Interviewer: The target is a putative TusB/DsrH sulphur relay protein from Vibrio tapetis: MLHIIKTIAGLNDAMQYSNESDEFILVEAAIYAANAGHKDFKLIHVAPERVFLLSADIDARGLNEFVDVRFEVVDFSGWVTLTERHSQTMTWD

The starting binder is an antibody Fv, numbered sequentially along each chain: VH: EVQLLESGGGLVQPGGSLRLSCAASGFTLSSYTMSWVRQAPGKGLEWVSTITRVMGTTYDAESVKGRFTISRDNSKNTLYLQMNSLRAEDTAVYYCAKNVLGFSTEESSPERYPWGQGTLVTVSS VL: QSALTQPRSVSGSPGQSVTISCTGTRSDVKINNAVSWYQQHPGKAPKVIIYDVSERPSGVPDRFSGSKSGNTASLTISGLQAEDEADYYCSALEKKRLLFGGGTKVTVL

Structure prediction before any mutation:
């Protein structure tokens, strides 16, 4: 399953619901949690290779030098690719 | 069985070029972040280059930036390292490796994070 | 200079414990949670034995343990055995770069 996470509250809920094979894309306000200095970074307790960041939302918030480099940054074409790799998606807002 | 097999090493003069190949079997190469790591004779490990699995974004060590290019051919399940403007300090065994930047908990055995056996590149005048 | 500092060698007798440190040496090199440890026997490719500071891959003996304190990560080998004689490398991910330590030779006496 691909989890599309729009908020930090949604991140917390998705992490409790998820299983081993799930992947996550952080978008909108959720992108702030990808900064290792953010208080909610600890909510990301899965392997970093399972977590993706939308470049548009990083750029819009000036977070390029602050997000943890272990997370792969994707554009909208990468988001499509991630969606195609999974049979189901769930959005958390 | 998960395996990586490097090839294309050899003797080359300074300023020359060489292309290394890494054939992957037992897994789909494009599903994983892949890296080249080198080891000069009698020395430690040095990261060279990485290509990410979804976007194919590349990251290079400062010592090779602008001279080496990591790439992949998904139809051949093969990773490449194009090495240009070679220098004596590039002499090393070159390894390809799966997931050096991060590890999947689904594949937690060391045998599922293989390094190849390496291929020797010697740059000598 | 390597951005990650390891001791050049450590030694112990069978059954003893040895600890290898890995410290960021520059003000801009921070040891975070992306620390891995690799074991390399002579003539062999490296093998991951610890990832994410303290996580042990399946099949790696539990006598290998990792930890972090401040800007230093540590690998501890308890119950030292002859087959543990190898070179050990730490790695850390810093900004989009993978850093390796200089390596530590473990000798079993």
């Amino acid at each position: 399953m691909l989890h599309i996470i729009k908020t930090i509250a949604g991140l917390n809920d998705a992490m409790q619901y998820s299983n081993e094979s799930d992947e996550f894309i952080l978008v909108e306000a959720a992108i702030y949690a990808a900064n290792a200095g953010h208080k909610d970074f600890k909510l990301i307790h899965v392997a970093p290779e399972r977590v993706f960041l939308l470049s548009a939302d990083i750029d819009a918030r000036g977070l390029n030098e602050f997000v943890d480099v272990r997370f792969e940054v994707v554009d909208f074409s990468g988001w499509v690719t991630l969606t195609e790799r999974h049979s189901q998606t769930m959005t958390w807002d | 069985e998960v395996q990586l097999l490097e090839s294309g090493g050899g003797l080359v003069q300074p300023g020359g070029s060489l292309r290394l190949s890494c054939a992957a079997s037992g897994f789909t190469l494009s599903s994983y972040t892949m890296s080249w790591v080198r080891q000069a004779p009698g020395k430690g490990l040095e990261w060279v280059s990485t290509i990410t699995r979804v976007m194919g974004t590349t990251y290079d060590a400062e010592s090779v930036k602008g001279r080496f290019t990591i790439s992949r051919d998904n139809s051949k399940n093969t990773l490449y390292l194009q090495m240009n403007s070679l220098r004596a300090e590039d002499t090393a065994v070159y390894y390809c490796a799966k997931n050096v930047l991060g590890f999947s908990t689904e594949e937690s055995s060391p045998e599922r994070y293989p390094w190849g056996q390496g291929t020797l590149v010697t740059v000598s005048s | 200079q390597s951005a990650l500092t390891q001791p050049r060698s450590v030694s112990g007798s069978p059954g003893q414990s040895v600890t290898i440190s890995c410290t960021g040496t520059r003000s801009d090199v921070k040891i975070n949670n992306a620390v891995s440890w690799y074991q390399q026997h002579p003539g062999k490719a490296p093998k991951v034995i610890i990832y994410d500071v303290s996580e042990r891959p399946s099949g790696v003996p539990d006598r290998f343990s990792g930890s972090k304190s401040g800007n230093t990560a540590s690998l501890t080998i308890s119950g030292l055995q002859a087959e543990d004689e190898a070179d050990y490398y730490c790695s850390a991910l810093e900004k989009k770069r993978l850093l390796f330590g200089g390596g530590t030779k473990v000798t079993v006496l």

Where does it sit?

Designer: On the target strands carrying Phe52 and Glu72 to Val74, and on nearby helices and loops. Heavy-chain CDR-H2 meets the strands, while the light chain reaches target Val69 and Arg70. All structures and binding effects here are computed, and would need experiments to confirm them.

Interviewer: A colleague thinks heavy-chain V54T/light-chain D52Y binds more poorly than the starting design. Is that so?

Designer: Yes, predicted binding is far worse. Heavy-chain Val54 packs against target Phe52, Glu72, Val74, Gly78, Thr81 and Leu82, and light-chain Asp52 forms a salt bridge with target Arg70. The variant has no reliable pose. Threonine brings a hydroxyl into a largely nonpolar pocket and tyrosine removes the charge, so either could be responsible.

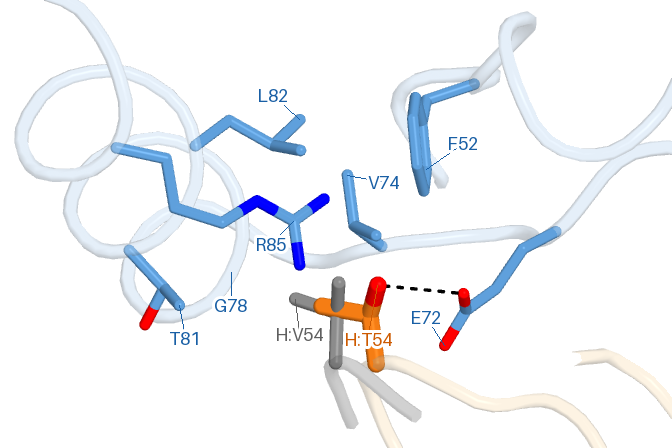
Heavy-chain V54T near target Phe52, Val74 and Leu82, with the old side chain gray, the new one orange and target residues blue. In every panel, a dashed line is a polar contact in that particular model; the discussion ignores those that don't recur across predictions.

Interviewer: Would heavy-chain S31T lose grip on the target?

Designer: No, its predicted grip stays about the same. Neither residue makes lasting target contact from this CDR-H1 position, so the extra methyl probably has nothing to meet.

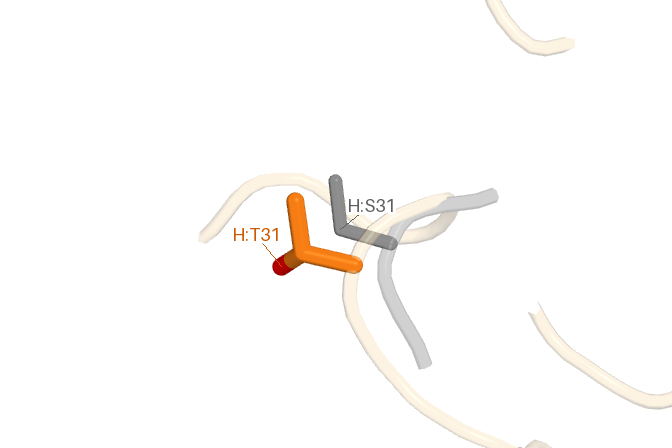
Heavy-chain S31T, with no target residue close enough to draw.

Interviewer: Does heavy-chain T52F/F103L bring stronger binding?

Designer: No, modelled binding weakens. Thr52 in CDR-H2 hydrogen-bonds to target Glu72 and packs against it, whereas phenylalanine, lacking a hydroxyl, only packs. In CDR-H3, both Phe103 and leucine just graze target Ala47 and Glu49. The lost bond is a plausible cause, though the substitutions come together.

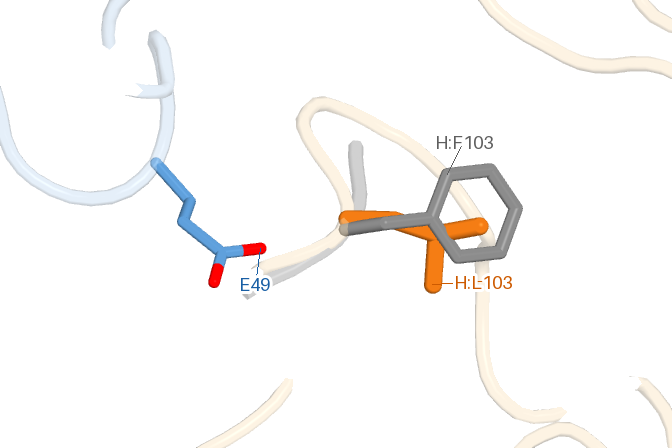
Heavy-chain F103L beside target Glu49.

Interviewer: Is my colleague right to expect poorer binding from heavy-chain R53Y/V54Q?

Designer: Yes, it is predicted to be weaker. Arg53 forms a salt bridge with target Glu23 and bonds to the Glu49 backbone, but lies near the like-charged Arg85. Tyrosine hydrogen-bonds to Glu23 and Arg85 and packs on Glu49 and Phe52. Gln54 reaches target Phe52 and Arg85 but gives up most of valine's pocket, and both it and heavy-chain Met55 lack the former backbone bonds to Glu72. The new polar contacts apparently cannot compensate.

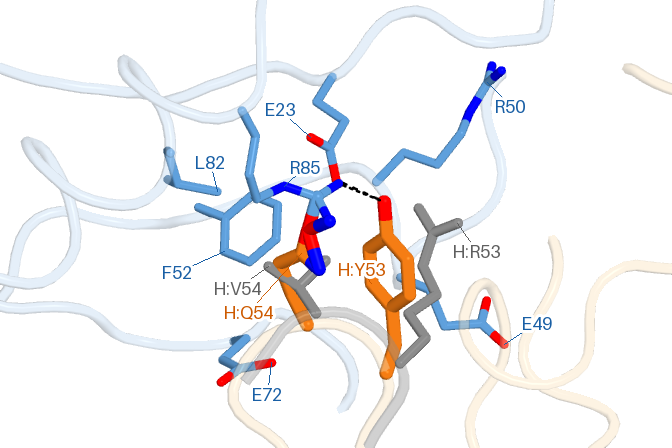
Heavy-chain R53Y/V54Q near target Glu23, Phe52 and Arg85, with the old binder laid onto the new pose.

Interviewer: Would heavy-chain S108D/light-chain K95R loosen the grip?

Designer: No, the predicted grip tightens, and this becomes the running best. Lys95 in CDR-L3 only brushes target Glu65 and Val69. Arginine packs on Val69 and hydrogen-bonds to the backbone of Asp68, Val69 and Phe71, as its guanidinium can serve several carbonyls at once. Heavy-chain position 108 has no steady contact either way. Arginine looks the likelier contributor, but it is not tested alone.

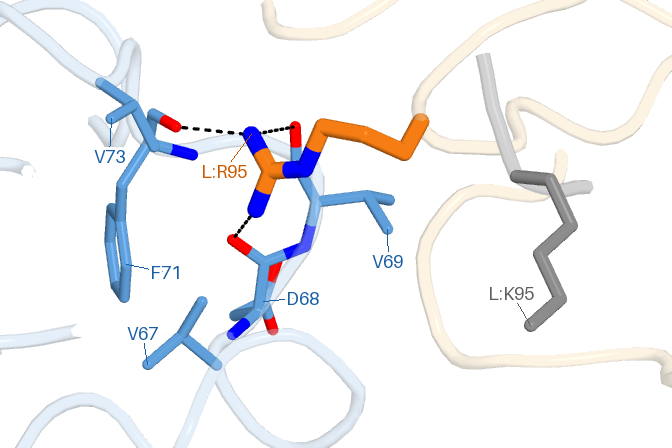
Light-chain K95R near target Asp68, Val69 and Phe71, with the old binder laid onto the new pose.

Interviewer: Does heavy-chain G102E/S104R improve on the running best?

Designer: No, computed binding weakens sharply. Gly102 and Ser104 in CDR-H3 hardly touch the target. Glu102 now presses against target Glu49, acid against acid, and Arg104 finds no steady partner. Light-chain Arg95 also loses its Val69 packing and its bonds to target Asp68 and Phe71. Repulsion or a shifted loop could be responsible.

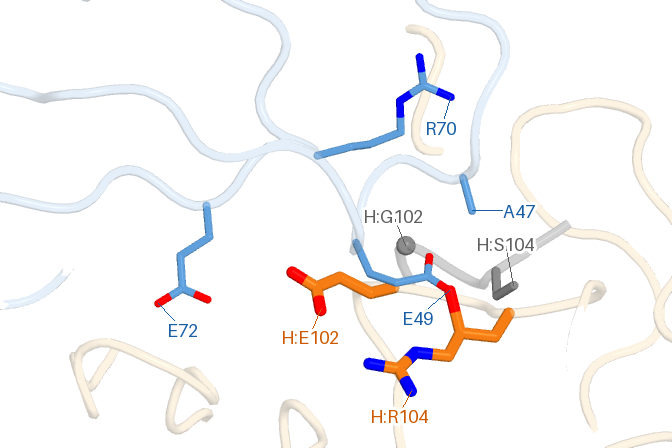
Heavy-chain G102E/S104R near target Ala47, Glu49 and Arg70.

Interviewer: My colleague suspects heavy-chain V54N/S104H binds less well. Does it?

Designer: Yes, according to the prediction. Asn54 keeps only target Phe52 from valine's pocket, and its backbone bonds to Arg85 instead of Glu72. His104 merely skims target His45. Heavy-chain Gly102 and Phe103 gain contacts with target Arg70 and Phe41, but Met55 leaves Val74 and Asp75, and Ser30 loses its bond to Arg85. A polar residue at 54 again seems to unseat CDR-H2.

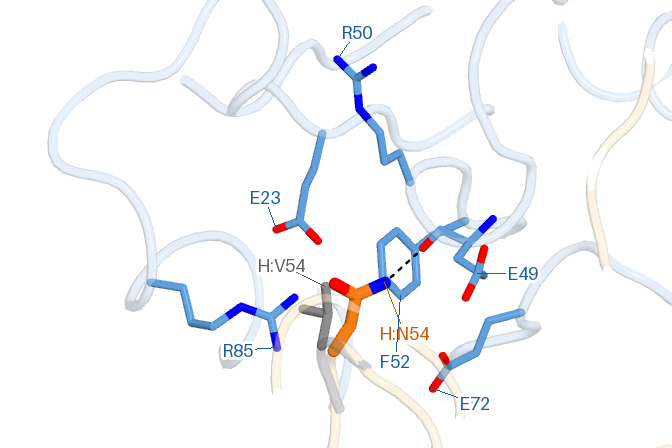
Heavy-chain V54N near target Phe52, Glu72 and Arg85, with the old binder laid onto the new pose.

Interviewer: Would heavy-chain F103Y/light-chain R95L lose grip?

Designer: Yes, the modelled grip loosens. Position 103 stays at the fringe, near target Pro48. Leucine's side chain cannot donate Arg95's hydrogen bonds to the target backbone, and it scarcely reaches Val69. That loss probably matters most, and heavy-chain Thr52 gaining packing on target Glu72 does not offset it.

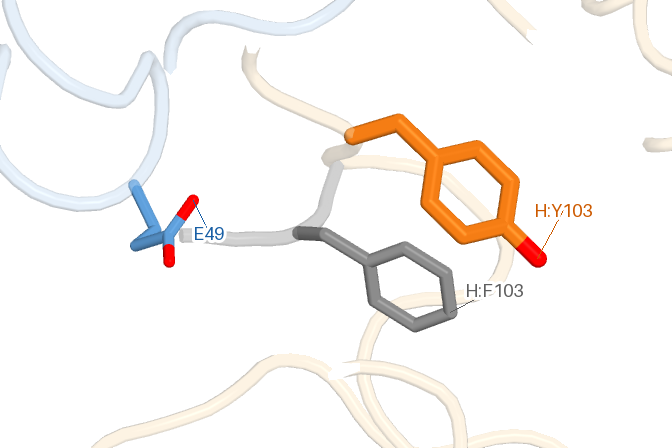
Heavy-chain F103Y beside target Glu49.

Interviewer: Does heavy-chain P110V/light-chain R95K strengthen binding?

Designer: No, predicted binding falls. Lysine makes a salt bridge with target Glu65 but loses arginine's backbone bonds and Val69 packing, suggesting that charge alone is not enough. Position 110 stays clear of the target, although replacing its proline could loosen CDR-H3.

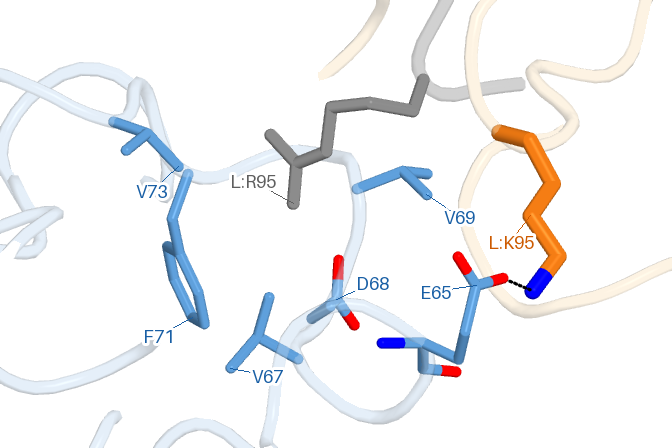
Light-chain R95K near target Glu65, Asp68, Val69 and Phe71.

Interviewer: Is heavy-chain Y32G/light-chain L93P weaker, as my colleague believes?

Designer: Yes, it is computed to be weaker. Glycine removes Tyr32's slight contact with target Glu49, and Pro93 in CDR-L3 packs on target Arg70 where leucine packs on Val69. Heavy-chain Arg112 gains a salt bridge with Glu49, but heavy-chain Ser30, Arg53 and Val54 each lose a contact. Both substitutions alter backbone flexibility, which may disturb the loops.

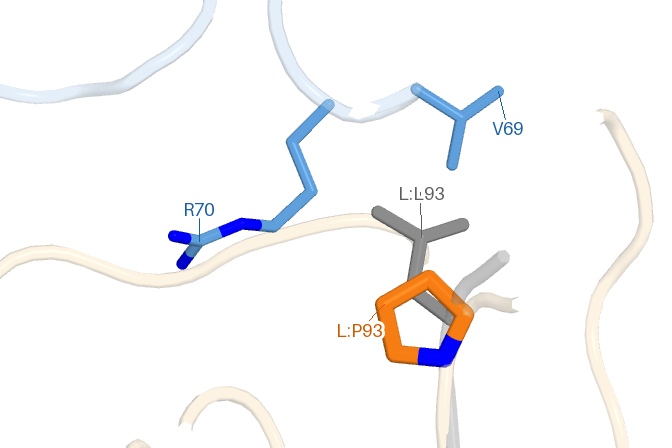
Light-chain L93P near target Val69 and Arg70, with the old binder laid onto the new pose.

Interviewer: Would heavy-chain R53S cost any grip?

Designer: No, the predicted grip tightens, making this the running best. Serine gives up arginine's contacts with target Glu23, Glu49 and Phe52, keeps the backbone bond to Glu72, and hydrogen-bonds to Arg85. Heavy-chain Thr52 also gains packing on Glu72. Replacing a repulsion from Arg85 with a bond seems worth more than the lost salt bridge. Tyrosine also bonds to Arg85, but V54Q may mask any benefit in that design.

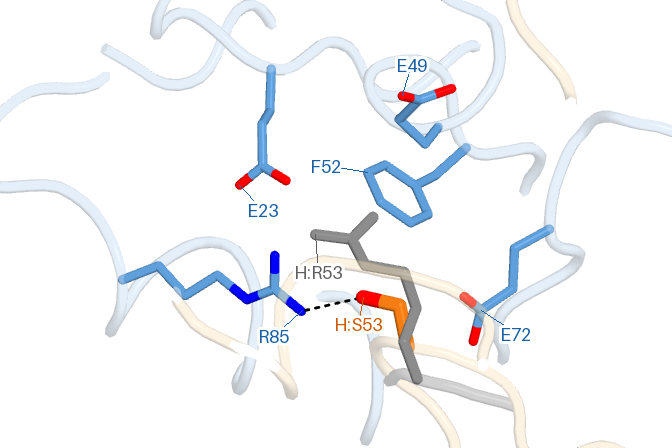
Heavy-chain R53S near target Glu23, Glu72 and Arg85.

Interviewer: Does heavy-chain S30Q/F103E bind more strongly still?

Designer: No, modelled binding is much weaker. Gln30 keeps serine's backbone bond to target Arg85. In the running best, Phe103 now packs against target Pro48, Arg70 and Phe71, whereas glutamate only grazes Val46 and Ala47. Trading that aromatic packing for a charge is the likelier cause.

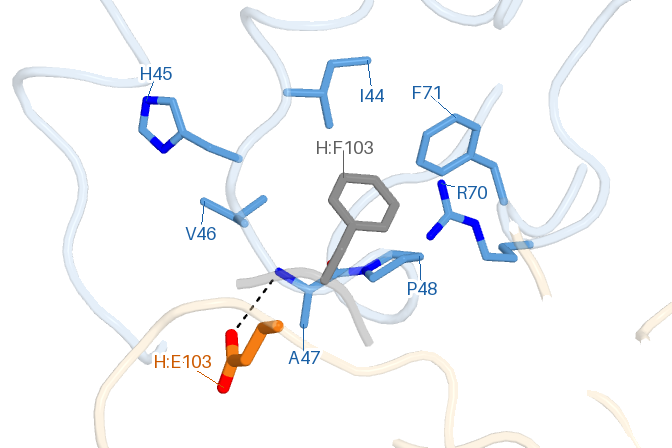
Heavy-chain F103E near target Pro48, Arg70 and Phe71.

Interviewer: My colleague expects heavy-chain T52N to bind more poorly. Do you agree?

Designer: Yes, far more poorly in the prediction. Asparagine packs on target Glu72 but lacks threonine's hydrogen bond. Heavy-chain Val54 gains packing on Glu72, and Ser53 gains a bond to it while losing the one to Arg85. Since phenylalanine also drops the bond at 52, the placement of threonine's hydroxyl seems to matter more than polarity alone.

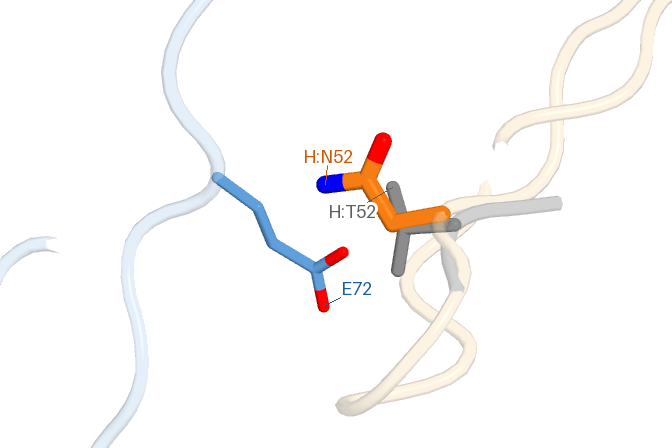
Heavy-chain T52N beside target Glu72.

Interviewer: Would heavy-chain M55L slacken the grip?

Designer: No, the predicted grip is comparable, so methionine stays. Leucine keeps the backbone bond to target Glu72 and the packing on Val74. It loses Asp75, while heavy-chain Val54 gains packing on Glu72. Either hydrophobic side chain appears to serve.

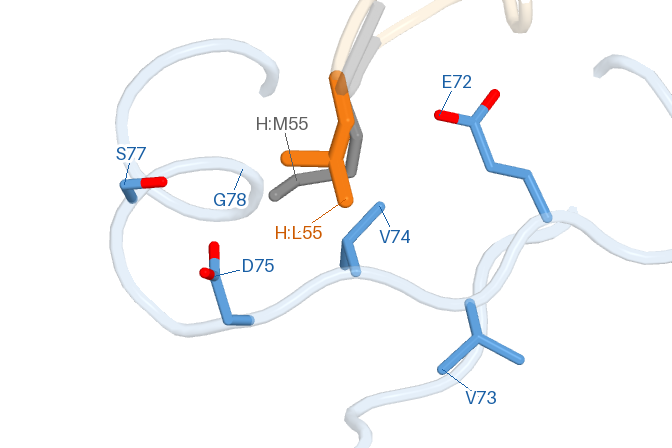
Heavy-chain M55L near target Glu72, Val74 and Asp75.

Interviewer: Does light-chain N33Y bring stronger binding?

Designer: No, computed binding weakens. Asn33 in CDR-L1 lightly touches target Arg70, while tyrosine packs on target Ala36, and heavy-chain Val54 gains packing on Glu72. These contacts do not explain the decline.

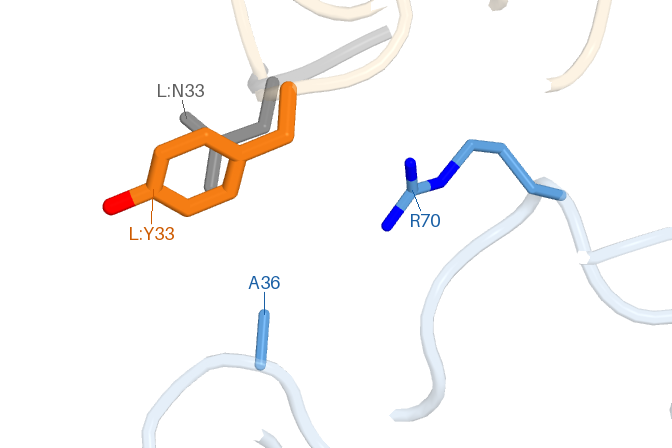
Light-chain N33Y near target Ala36 and Arg70.

Interviewer: Which design is best overall?

Designer: The one carrying heavy-chain R53S/S108D and light-chain K95R, predicted to bind far better than the start: VH: EVQLLESGGGLVQPGGSLRLSCAASGFTLSSYTMSWVRQAPGKGLEWVSTITSVMGTTYDAESVKGRFTISRDNSKNTLYLQMNSLRAEDTAVYYCAKNVLGFSTEEDSPERYPWGQGTLVTVSS VL: QSALTQPRSVSGSPGQSVTISCTGTRSDVKINNAVSWYQQHPGKAPKVIIYDVSERPSGVPDRFSGSKSGNTASLTISGLQAEDEADYYCSALERKRLLFGGGTKVTVL

Its interface is modelled with confidence. Here light-chain Arg95 forms a salt bridge with target Glu65, so its earlier backbone bonds may depend on the pose.

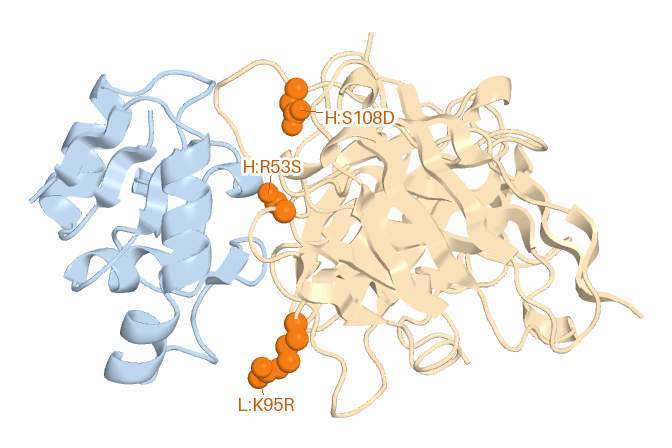
The final complex, with the target pale blue, the binder pale orange and side chains that differ from the start as orange spheres.

Interviewer: What does this target want from a binder?

Designer: The predictions favor a heavy-chain CDR-H2 bonded to target Glu72 through its backbone and the Thr52 hydroxyl. They favor serine at 53 facing target Arg85, valine at 54 in the pocket lined by Phe52, Val74 and Leu82, and methionine or leucine at 55. Heavy-chain Phe103 adds aromatic packing near target Pro48. In the light chain, they favor Arg95 by the target's Glu65 to Phe71 loop, Leu93 against Val69 and Asp52 paired with Arg70.

They disfavor asparagine at heavy-chain 52, a positive charge beside target Arg85, and tyrosine at light-chain 33. Polar residues at heavy-chain 54 and acids at 102 or 103 also look worth avoiding, though that evidence comes only from paired substitutions.